Scientist: The target is Fe2+ transport system protein A from Coriobacteriia, possibly just one domain of it: MTRLNEVAPGTTVRVKGVSGNVRLLTRLSSVGIMPGSTVVVRRNDKHRPVLVFERDTLLAINREEAQHIEVEEVA

The starting design is an antibody Fv, numbered sequentially along each chain: VH: QVQLQQSGAELVRAGSSVKMSCKASGYTSTFYTINWVKQRPGQGLEWIGYILTYNGKTSYNEKFKGKTTLTVDRSSSTAYMQLRSLTSEDAAVYFCARGPLVLGDDAVGPFLSWGQGTTLTVSS VL: DIQMTQTTSSLSASLGDRVTISCRASQDIEKYLNWYQQKPDGTVKLLIYYTDNLGSGVPSRFSGSGSGTDYSLTISNLEHEDIATYFCQQDYSDPYTFGGGTKLEIK

Modelled complex:
Amino acid sequence: MTRLNEVAPGTTVRVKGVSGNVRLLTRLSSVGIMPGSTVVVRRNDKHRPVLVFERDTLLAINREEAQHIEVEEVA
Amino acid sequence: QVQLQQSGAELVRAGSSVKMSCKASGYTSTFYTINWVKQRPGQGLEWIGYILTYNGKTSYNEKFKGKTTLTVDRSSSTAYMQLRSLTSEDAAVYFCARGPLVLGDDAVGPFLSWGQGTTLTVSS
Amino acid sequence: DIQMTQTTSSLSASLGDRVTISCRASQDIEKYLNWYQQKPDGTVKLLIYYTDNLGSGVPSRFSGSGSGTDYSLTISNLEHEDIATYFCQQDYSDPYTFGGGTKLEIK
């Protein structure tokens, strides 16, 4: 199972779900991400937020949250 | 589409304060930053600081800490910058600019949309 | 503070030309480098972020490259609308700093 914080920049992934508490799911929904969402990772460097692109929107996700977002690479 | 509309030009006496605004429209989320940038001819562009509109958290360029106060009114989607103790060095065009949406407290990323700028003239 | 240097303050080129604008950081910024365009009327727009990603609605004739301390913006097939001043900016660490700008004129 791949976590968002493990995805190399330039990779397109589909969100599968979250691990941990339900607050993360609510917070993701408030910024437009839910299971089935497709995002492109733009930045992913150690100790820095993950920057993703979704539907003409850039989103910075801190690493604490990103490690709980389950994804799969889109072929 | 997000648009940033800044308040009009200001002519203000040295020693006094000014408060300018940046209204965001066309946006469905409050989880973004508003950054402020100063532009003087010959001085280039200087980042002043940002405010995270969700919770009012600020970060300032140390150079501007004693000069500026950033606030936000979430109900009107309007960010404000107050400059105090004005001198001729404060005469400039000031821009607001929106950063990425933020999940967390770490506001990093490019300035995606810019307001039209507010020109400040300081009179003696 | 990270100093950003654009040694060329103005540049003149012909329609259809390919130009490259350079930007150097005082330390490694790990590709945390953005480019902005300021038109003569003062309006500012994001062109490139994180070295080589195009901003929304930006034509593909704009491209970015670089690593470490050395970065560049390339504009292919120059058009009249490209008359502007171009600024680099690092968002690696605060304070986020800008280069001094490169003014592009079409001769």
């Amino acid at each position: 199972m791949t976590r968002l914080n493990e995805v190399a920049p330039g990779t397109t992934v589909r969100v599968k779900g979250v691990s941990g508490n339900v607050r993360l799911l609510t917070r993701l929904s408030s910024v437009g991400i839910m299971p089935g969402s497709t995002v492109v990772v733009r930045r992913n460097d150690k100790h820095r937020p993950v920057l993703v692109f979704e539907r003409d929107t850039l989103l910075a996700i801190n690493r604490e949250e990103a490690q709980h977002i389950e994804v799969e690479e889109v072929a | 589409q997000v648009q940033l509309q800044q308040s009009g030009a200001e002519l203000v006496r040295a020693g006094s304060s000014v408060k300018m605004s940046c209204k965001a429209s066309g946006y469905t989320s409050t989880f973004y930053t508003i950054n402020w940038v100063k532009q003087r001819p010959g001085q280039g562009l200087e980042w002043i600081g940002y405010i995270l509109t969700y919770n009012g958290k600020t970060s300032y360029n140390e150079k501007f800490k004693g000069k500026t106060t950033l606030t936000v009114d979430r109900s009107s989607s309007t960010a404000y910058m107050q400059l105090r103790s004005l001198t001729s060095e404060d005469a400039a065009v000031y821009f607001c600019a929106r950063g990425p949406l933020v999940l967390g407290d770490d506001a990093v990323g490019p300035f995606l949309s810019w307001g039209q700028g507010t020109t400040l003239t300081v009179s003696s | 503070d990270i100093q950003m240097t654009q040694t060329t303050s103005s540049l003149s080129a012909s329609l259809g030309d390919r130009v490259t604008i350079s930007c150097r950081a005082s330390q490694d910024i790990e590709k945390y480098l953005n480019w902005y365009q300021q038109k003569p009327d003062g309006t500012v727009k994001l062109l490139i972020y994180y070295t080589d990603n195009l901003g929304s609605g930006v034509p593909s004739r704009f491209s970015g490259s670089g690593s470490g301390t050395d970065y560049s913006l390339t504009i292919s097939n120059l058009e009249h609308e490209d008359i502007a001043t171009y600024f680099c900016q690092q968002d690696y660490s605060d304070p986020y700093t800008f280069g001094g700008g490169t003014k592009l004129e079409i001769k």

How does it sit?

Colleague: The structures and binding effects here are all computed, and none has been measured. Heavy-chain CDR-H3 runs along a target strand, with Leu101 and Leu103 making backbone hydrogen bonds to target Leu58, Ala60 and Asn62. Their side chains reach toward a neighboring helix bearing Arg27, Leu28 and Val31. The light chain faces a charged patch formed by target Arg42, Arg43, Asp45 and Arg48.

Scientist: What happens with heavy-chain Phe31Tyr + Pro100Leu and light-chain Asn53Ser?

Colleague: This design ranks worse than its parent, the starting design. In CDR-H1, Tyr31 trades target Val31 for Arg27. In CDR-H3, Leu100 trades target Leu51 for Ala60, and neighboring Leu101 loses its backbone bond to target Leu58. Ser53 gives up a marginal contact. Proline may help shape the loop for strand pairing, though these substitutions cannot be judged separately.

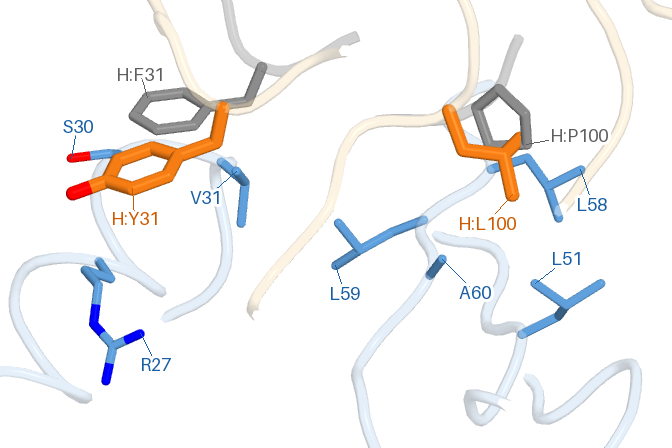
Heavy-chain Pro100Leu and Phe31Tyr near target Arg27, Val31 and Leu58, with old side chains gray, new ones orange and target residues blue. Only one of the repeated predictions is pictured each time, with dashes for its possible hydrogen bonds; only those that persist from model to model count as bonds in the text.

Scientist: And heavy-chain Pro100Phe with light-chain Tyr92Glu?

Colleague: It is a far poorer predicted binder. The parent's Pro100 rests against target Leu51 and Leu58, and Tyr92 in CDR-L3 against target Arg48. The new complex cannot be placed reliably, so contacts offer no explanation.

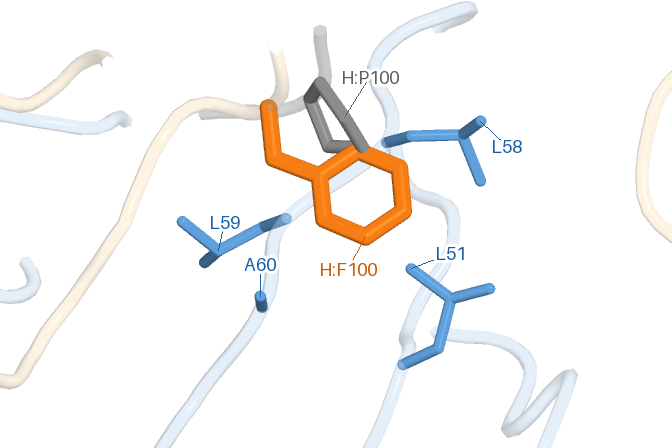
Heavy-chain Pro100Phe with target Leu51, Leu58, Leu59 and Ala60.

Scientist: How about light-chain Asn34Asp + Tyr49Asn?

Colleague: The calculation disfavors it. Asp34 in CDR-L1 turns a faint contact with target Arg43 into a salt bridge. However, framework Tyr49 hydrogen-bonds to target Arg42 and covers Leu51 and Leu58, and the short Asn49 does neither. That loss plausibly outweighs the new charge pair.

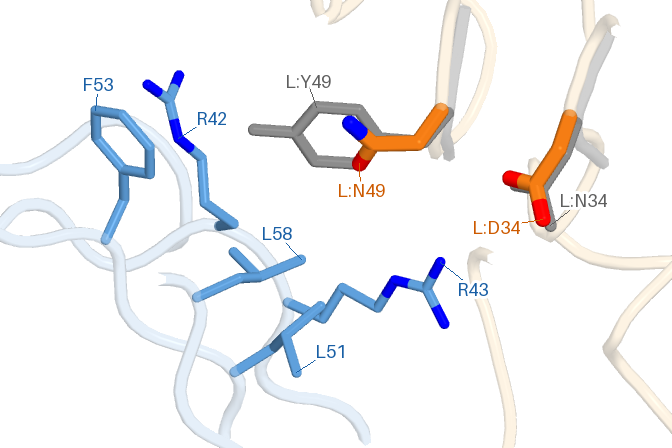
Light-chain Tyr49Asn and Asn34Asp near target Arg42, Arg43, Leu51 and Leu58.

Scientist: What of heavy-chain Leu101Phe + Leu103Tyr and light-chain Tyr50Lys?

Colleague: It is predicted to bind more weakly. Both new rings leave the backbone pairing intact, and Tyr103 adds a hydrogen bond to the backbone of target Arg27. But Phe101 loses leucine's contacts with target Val31, Thr57 and Leu59. Lys50 in CDR-L2 drops the hydrogen bond to target Asp45 and puts positive charge beside Arg43. Either change could be costly.

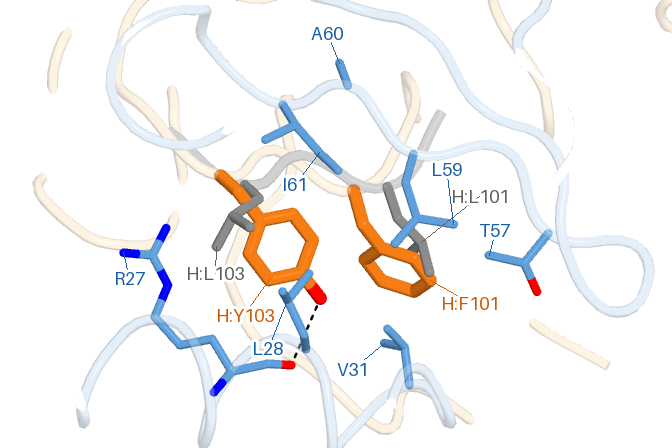
Heavy-chain Leu103Tyr and Leu101Phe near target Arg27, Val31 and Leu59.

Scientist: And light-chain Tyr50Glu + Asp91Asn?

Colleague: That is predicted to be neutral, so the parent stays. Glu50 gains a salt bridge to target Arg43 but loses tyrosine's contacts with Arg42 and Asp45, while Asn91 in CDR-L3 surrenders its own bridge to Arg43. The charge pair effectively moves, which may explain the even result.

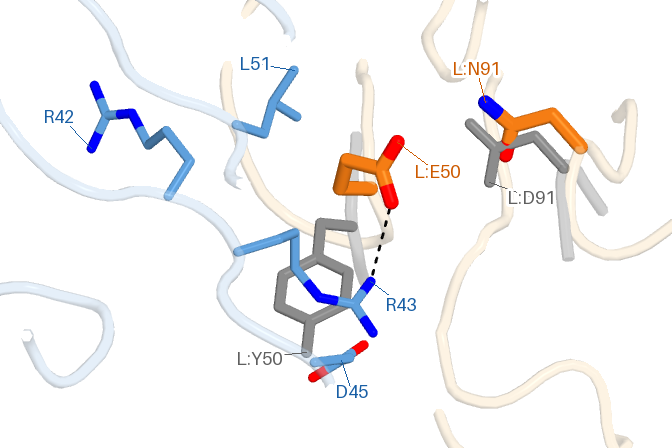
Light-chain Tyr50Glu and Asp91Asn with target Arg42, Arg43, Asp45 and Leu51.

Scientist: What do heavy-chain Leu112Thr and light-chain Tyr92Gln do?

Colleague: The design ranks about level and is not adopted. Thr112 in CDR-H3 still touches target Leu58. Gln92 retains the backbone hydrogen bond to target Arg48 without the ring's packing, and light-chain Asp91 loses its salt bridge. Neither original side chain seems essential.

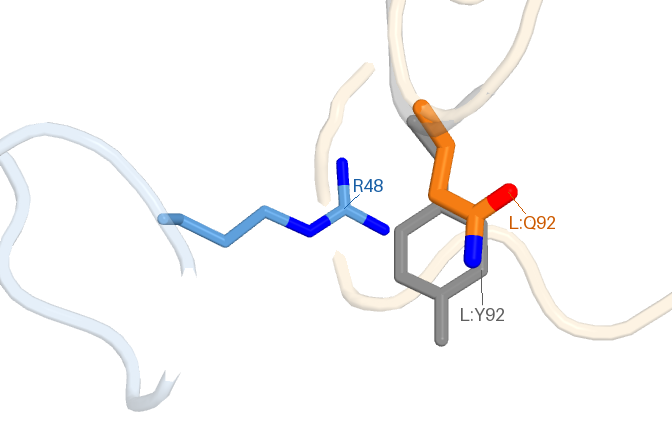
Light-chain Tyr92Gln beside target Arg48.

Scientist: How does light-chain Tyr32Asn fare alone?

Colleague: Predicted binding is essentially unchanged, and the parent remains. Tyr32 in CDR-L1 lies against target Arg43, Asp45 and Arg48, hydrogen-bonding to Asp45. Asn32 keeps that bond and adds one to Arg48, while light-chain Asp91 and Tyr92 lose contacts and CDR-H3 gains some. A small polar residue can apparently stand in here.

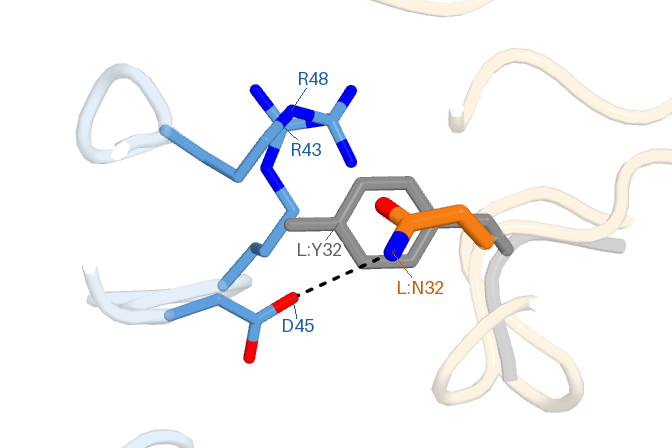
Light-chain Tyr32Asn among target Arg43, Asp45 and Arg48.

Scientist: And heavy-chain Ser29Asn + Phe31Glu + Leu103Lys?

Colleague: The combination is predicted to be deleterious. Position 29 in CDR-H1 stays peripheral, and Glu31 exchanges contact with target Ser30 and Val31 for a salt bridge to Arg27. Lys103 brings like charge near that arginine and loses target Leu28, Ile61 and the backbone bond to Ala60. I suspect this largely hydrophobic site tolerates lysine poorly.

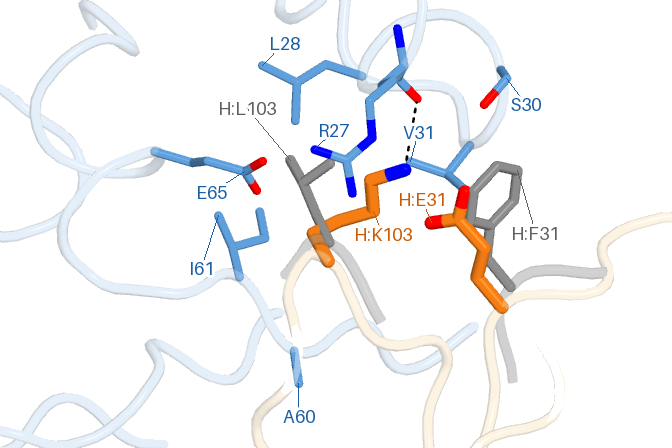
Heavy-chain Leu103Lys and Phe31Glu near target Arg27, Leu28 and Ile61.

Scientist: What about heavy-chain Leu101Ile + Asp105Ser?

Colleague: It is predicted to bind more tightly and becomes the parent. Ile101 keeps the strand pairing and touches target Val31 and Thr57, though no longer Leu59. Where Asp105 only grazed target Asn62, Ser105 nestles against Pro49 and Asn62, and heavy-chain Gly104 gains a backbone bond to Asn62. Isoleucine suits an extended backbone, and a small uncharged serine may let the loop settle closer, but their shares are unresolved.

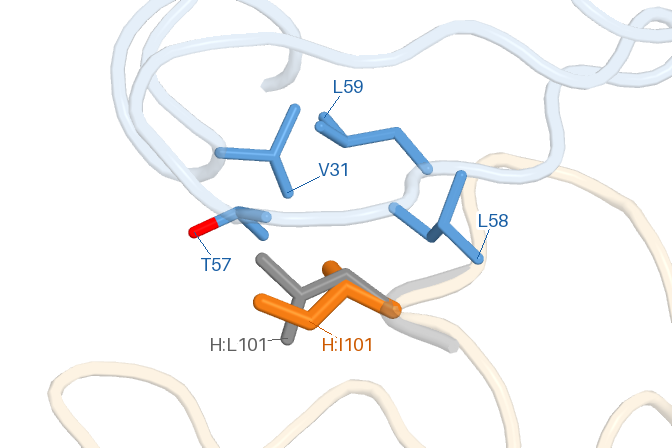
Heavy-chain Leu101Ile with target Val31, Thr57, Leu58 and Leu59.

Scientist: From there, heavy-chain Phe31Asp + Leu103Ile + Gly104Met?

Colleague: This is a better predicted binder, and all three carry forward. Phe31 has no stable contact in the parent, and Asp31 sits just within reach of target Arg27. Ile103 preserves leucine's contacts and adds target Val31 and Leu59. Met104 keeps glycine's backbone bond while extending to target Arg23, Leu24 and Glu65. Fuller coverage of the helical surface is a likely contributor.

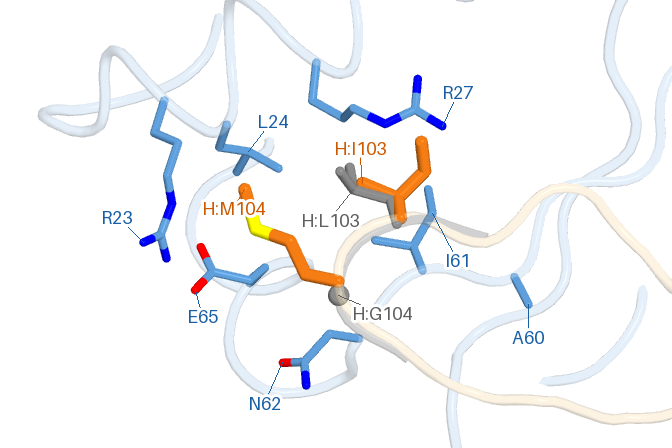
Heavy-chain Leu103Ile and Gly104Met near target Arg23, Leu24, Arg27 and Glu65.

Scientist: What follows from heavy-chain Met104Gly with light-chain Asn53Phe?

Colleague: It ranks worse. Phe53 in CDR-L2 leans on target Arg42, which asparagine only brushes. Gly104 retains its backbone bond but leaves target Arg23, Leu24 and Glu65 behind, and heavy-chain Ile101 and Ile103 also shed contacts. That supports a role for methionine, although the phenylalanine could share the blame.

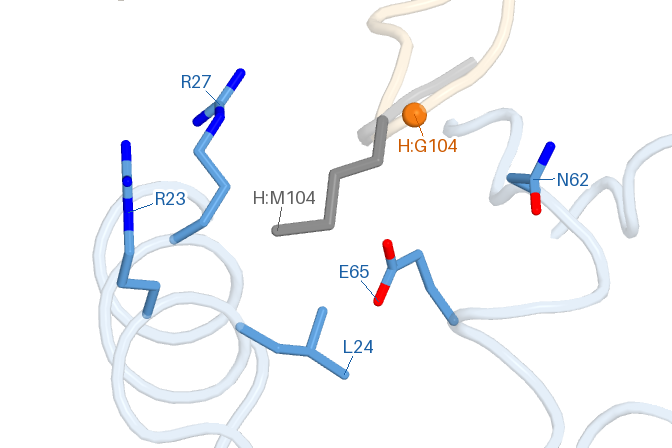
Heavy-chain Met104Gly near target Arg23, Leu24, Asn62 and Glu65.

Scientist: And heavy-chain Ile101Leu with light-chain Tyr49Val + Tyr50Phe?

Colleague: The calculation strongly disfavors it. Leu101 holds the strand pairing, swapping target Leu59 for Val31. Val49 loses target Arg42, Leu51 and Leu58, and Phe50 lacks the hydroxyl that bonds to target Asp45. The light-chain losses look the larger, even though its Asn53 picks up Arg42.

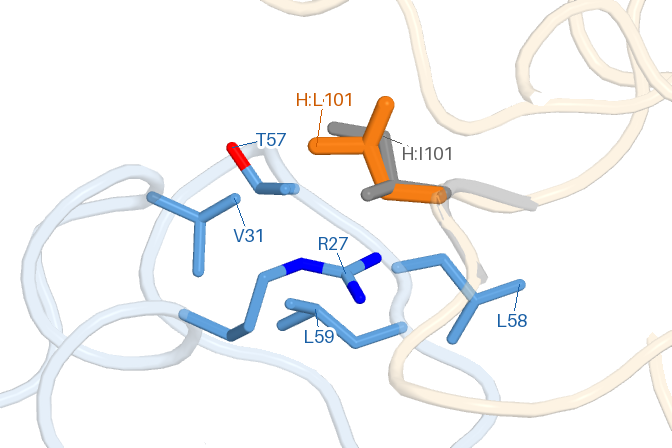
Heavy-chain Ile101Leu near target Val31, Thr57 and Leu59.

Scientist: How about heavy-chain Ile103Leu with light-chain Tyr32Lys + Tyr50Lys?

Colleague: It is predicted to bind far more weakly. No dependable arrangement emerges, so the new contacts are unknown. In the parent, Ile103 fits against the target helix and both tyrosines hydrogen-bond to target Asp45. Lysines near the target's arginines could be repelled, but that is conjecture.

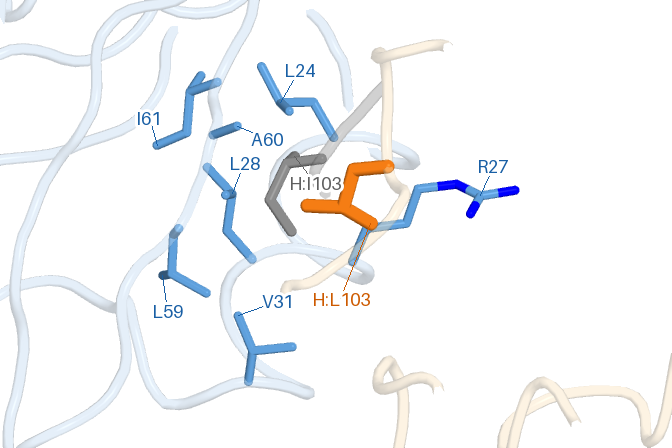
Heavy-chain Ile103Leu near target Arg27, Leu28, Val31 and Ile61.

Scientist: And light-chain Tyr32Met + Tyr49Lys + Tyr50Asp?

Colleague: This ranks far worse. Met32 stays against target Arg43 and Arg48, and Asp50 forms a salt bridge with Arg43, but both lose their hydrogen bonds to Asp45. Lys49 keeps none of tyrosine's contacts with target Arg42, Leu51 and Leu58. The new bridge apparently cannot offset so much.

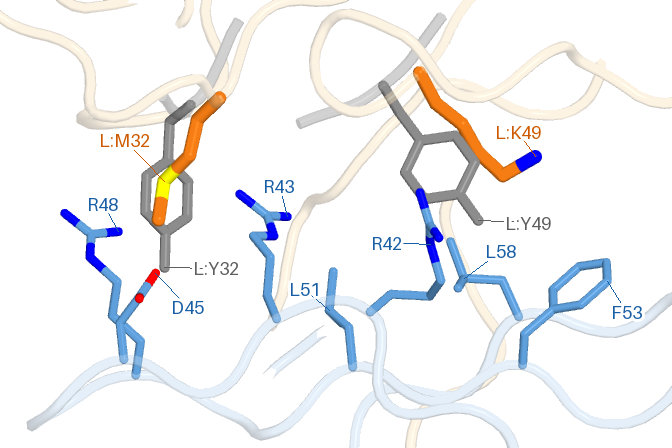
Light-chain Tyr32Met and Tyr49Lys near target Arg42, Arg43, Asp45 and Arg48.

Scientist: What happens with heavy-chain Asp31Glu + Pro100Tyr + Ser105Val?

Colleague: It is a much poorer predicted binder. The longer Glu31 makes a salt bridge to target Arg27, and Tyr100 adds target Ala60 to proline's contacts. Val105 stays against target Pro49 and Asn62 but loses serine's hydrogen bond to the Ala60 backbone. Light-chain Tyr32 and Tyr50 also lose interactions with target Asp45, so extra bulk in CDR-H3 may disturb the wider fit.

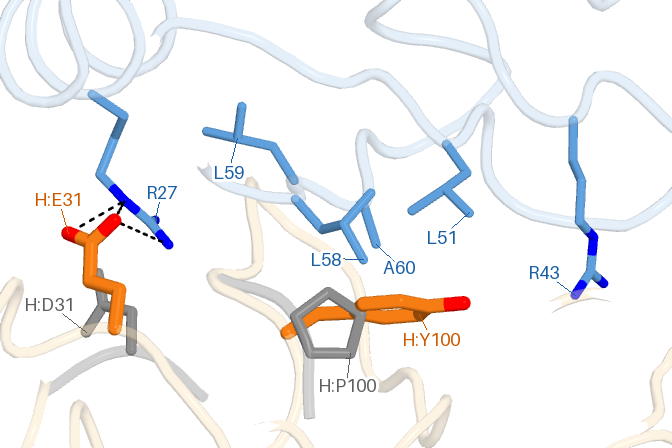
Heavy-chain Pro100Tyr and Asp31Glu near target Arg27, Leu51, Leu58 and Ala60.

Scientist: And light-chain Tyr49Glu?

Colleague: It is predicted to be beneficial and is kept. Tyrosine hydrogen-bonds to target Arg42, whereas Glu49 forms salt bridges with both Arg42 and Arg43. It gives up target Leu51 but still touches Leu58, and light-chain Asn34 gains a hydrogen bond to Arg43. As the only substitution, it earns the credit. Negative charge with enough reach probably suits this spot, where asparagine, valine and lysine all fail to engage the arginines firmly.

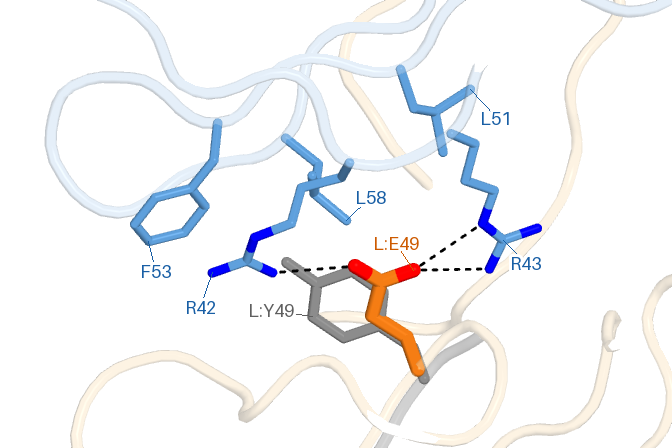
Light-chain Tyr49Glu near target Arg42, Arg43, Leu51 and Leu58.

Scientist: Which design is best overall?

Colleague: That last one, which ranks far better than the start and has a confidently predicted interface. It carries heavy-chain Phe31Asp + Leu101Ile + Leu103Ile + Gly104Met + Asp105Ser and light-chain Tyr49Glu.

Its sequence is: VH: QVQLQQSGAELVRAGSSVKMSCKASGYTSTDYTINWVKQRPGQGLEWIGYILTYNGKTSYNEKFKGKTTLTVDRSSSTAYMQLRSLTSEDAAVYFCARGPIVIMSDAVGPFLSWGQGTTLTVSS VL: DIQMTQTTSSLSASLGDRVTISCRASQDIEKYLNWYQQKPDGTVKLLIEYTDNLGSGVPSRFSGSGSGTDYSLTISNLEHEDIATYFCQQDYSDPYTFGGGTKLEIK

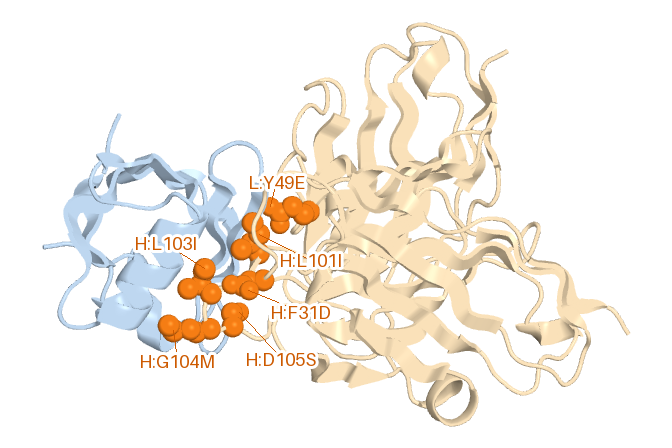
The whole final complex, with the target pale blue, the binder pale orange and side chains that differ from the start as orange spheres.

Scientist: So what does this target want from a binder?

Colleague: The predictions favor a CDR-H3 that pairs with the target backbone at Leu58, Ala60 and Asn62. Along that heavy-chain loop they favor proline at 100, isoleucine at 101 and 103, a long hydrophobic methionine at 104 reaching target Leu24, and a small serine at 105. Heavy-chain Asp31 complements target Arg27, forming a salt bridge in the final model. These preferences come from combined substitutions, so each is tentative.

On the light chain, the clearest preference is glutamate at 49, engaging target Arg42 and Arg43. Around it, Tyr32 and Tyr50 hydrogen-bond to target Asp45, and Asp91 pairs with Arg43. Positions 32 and 92 seem to tolerate certain polar replacements.

The predictions disfavor designs with bulkier residues at heavy-chain 100, lysines facing the target's arginines, or short uncharged residues at light-chain 49. An added salt bridge is no guarantee either: it appears to help when the surrounding packing and hydrogen bonds largely survive.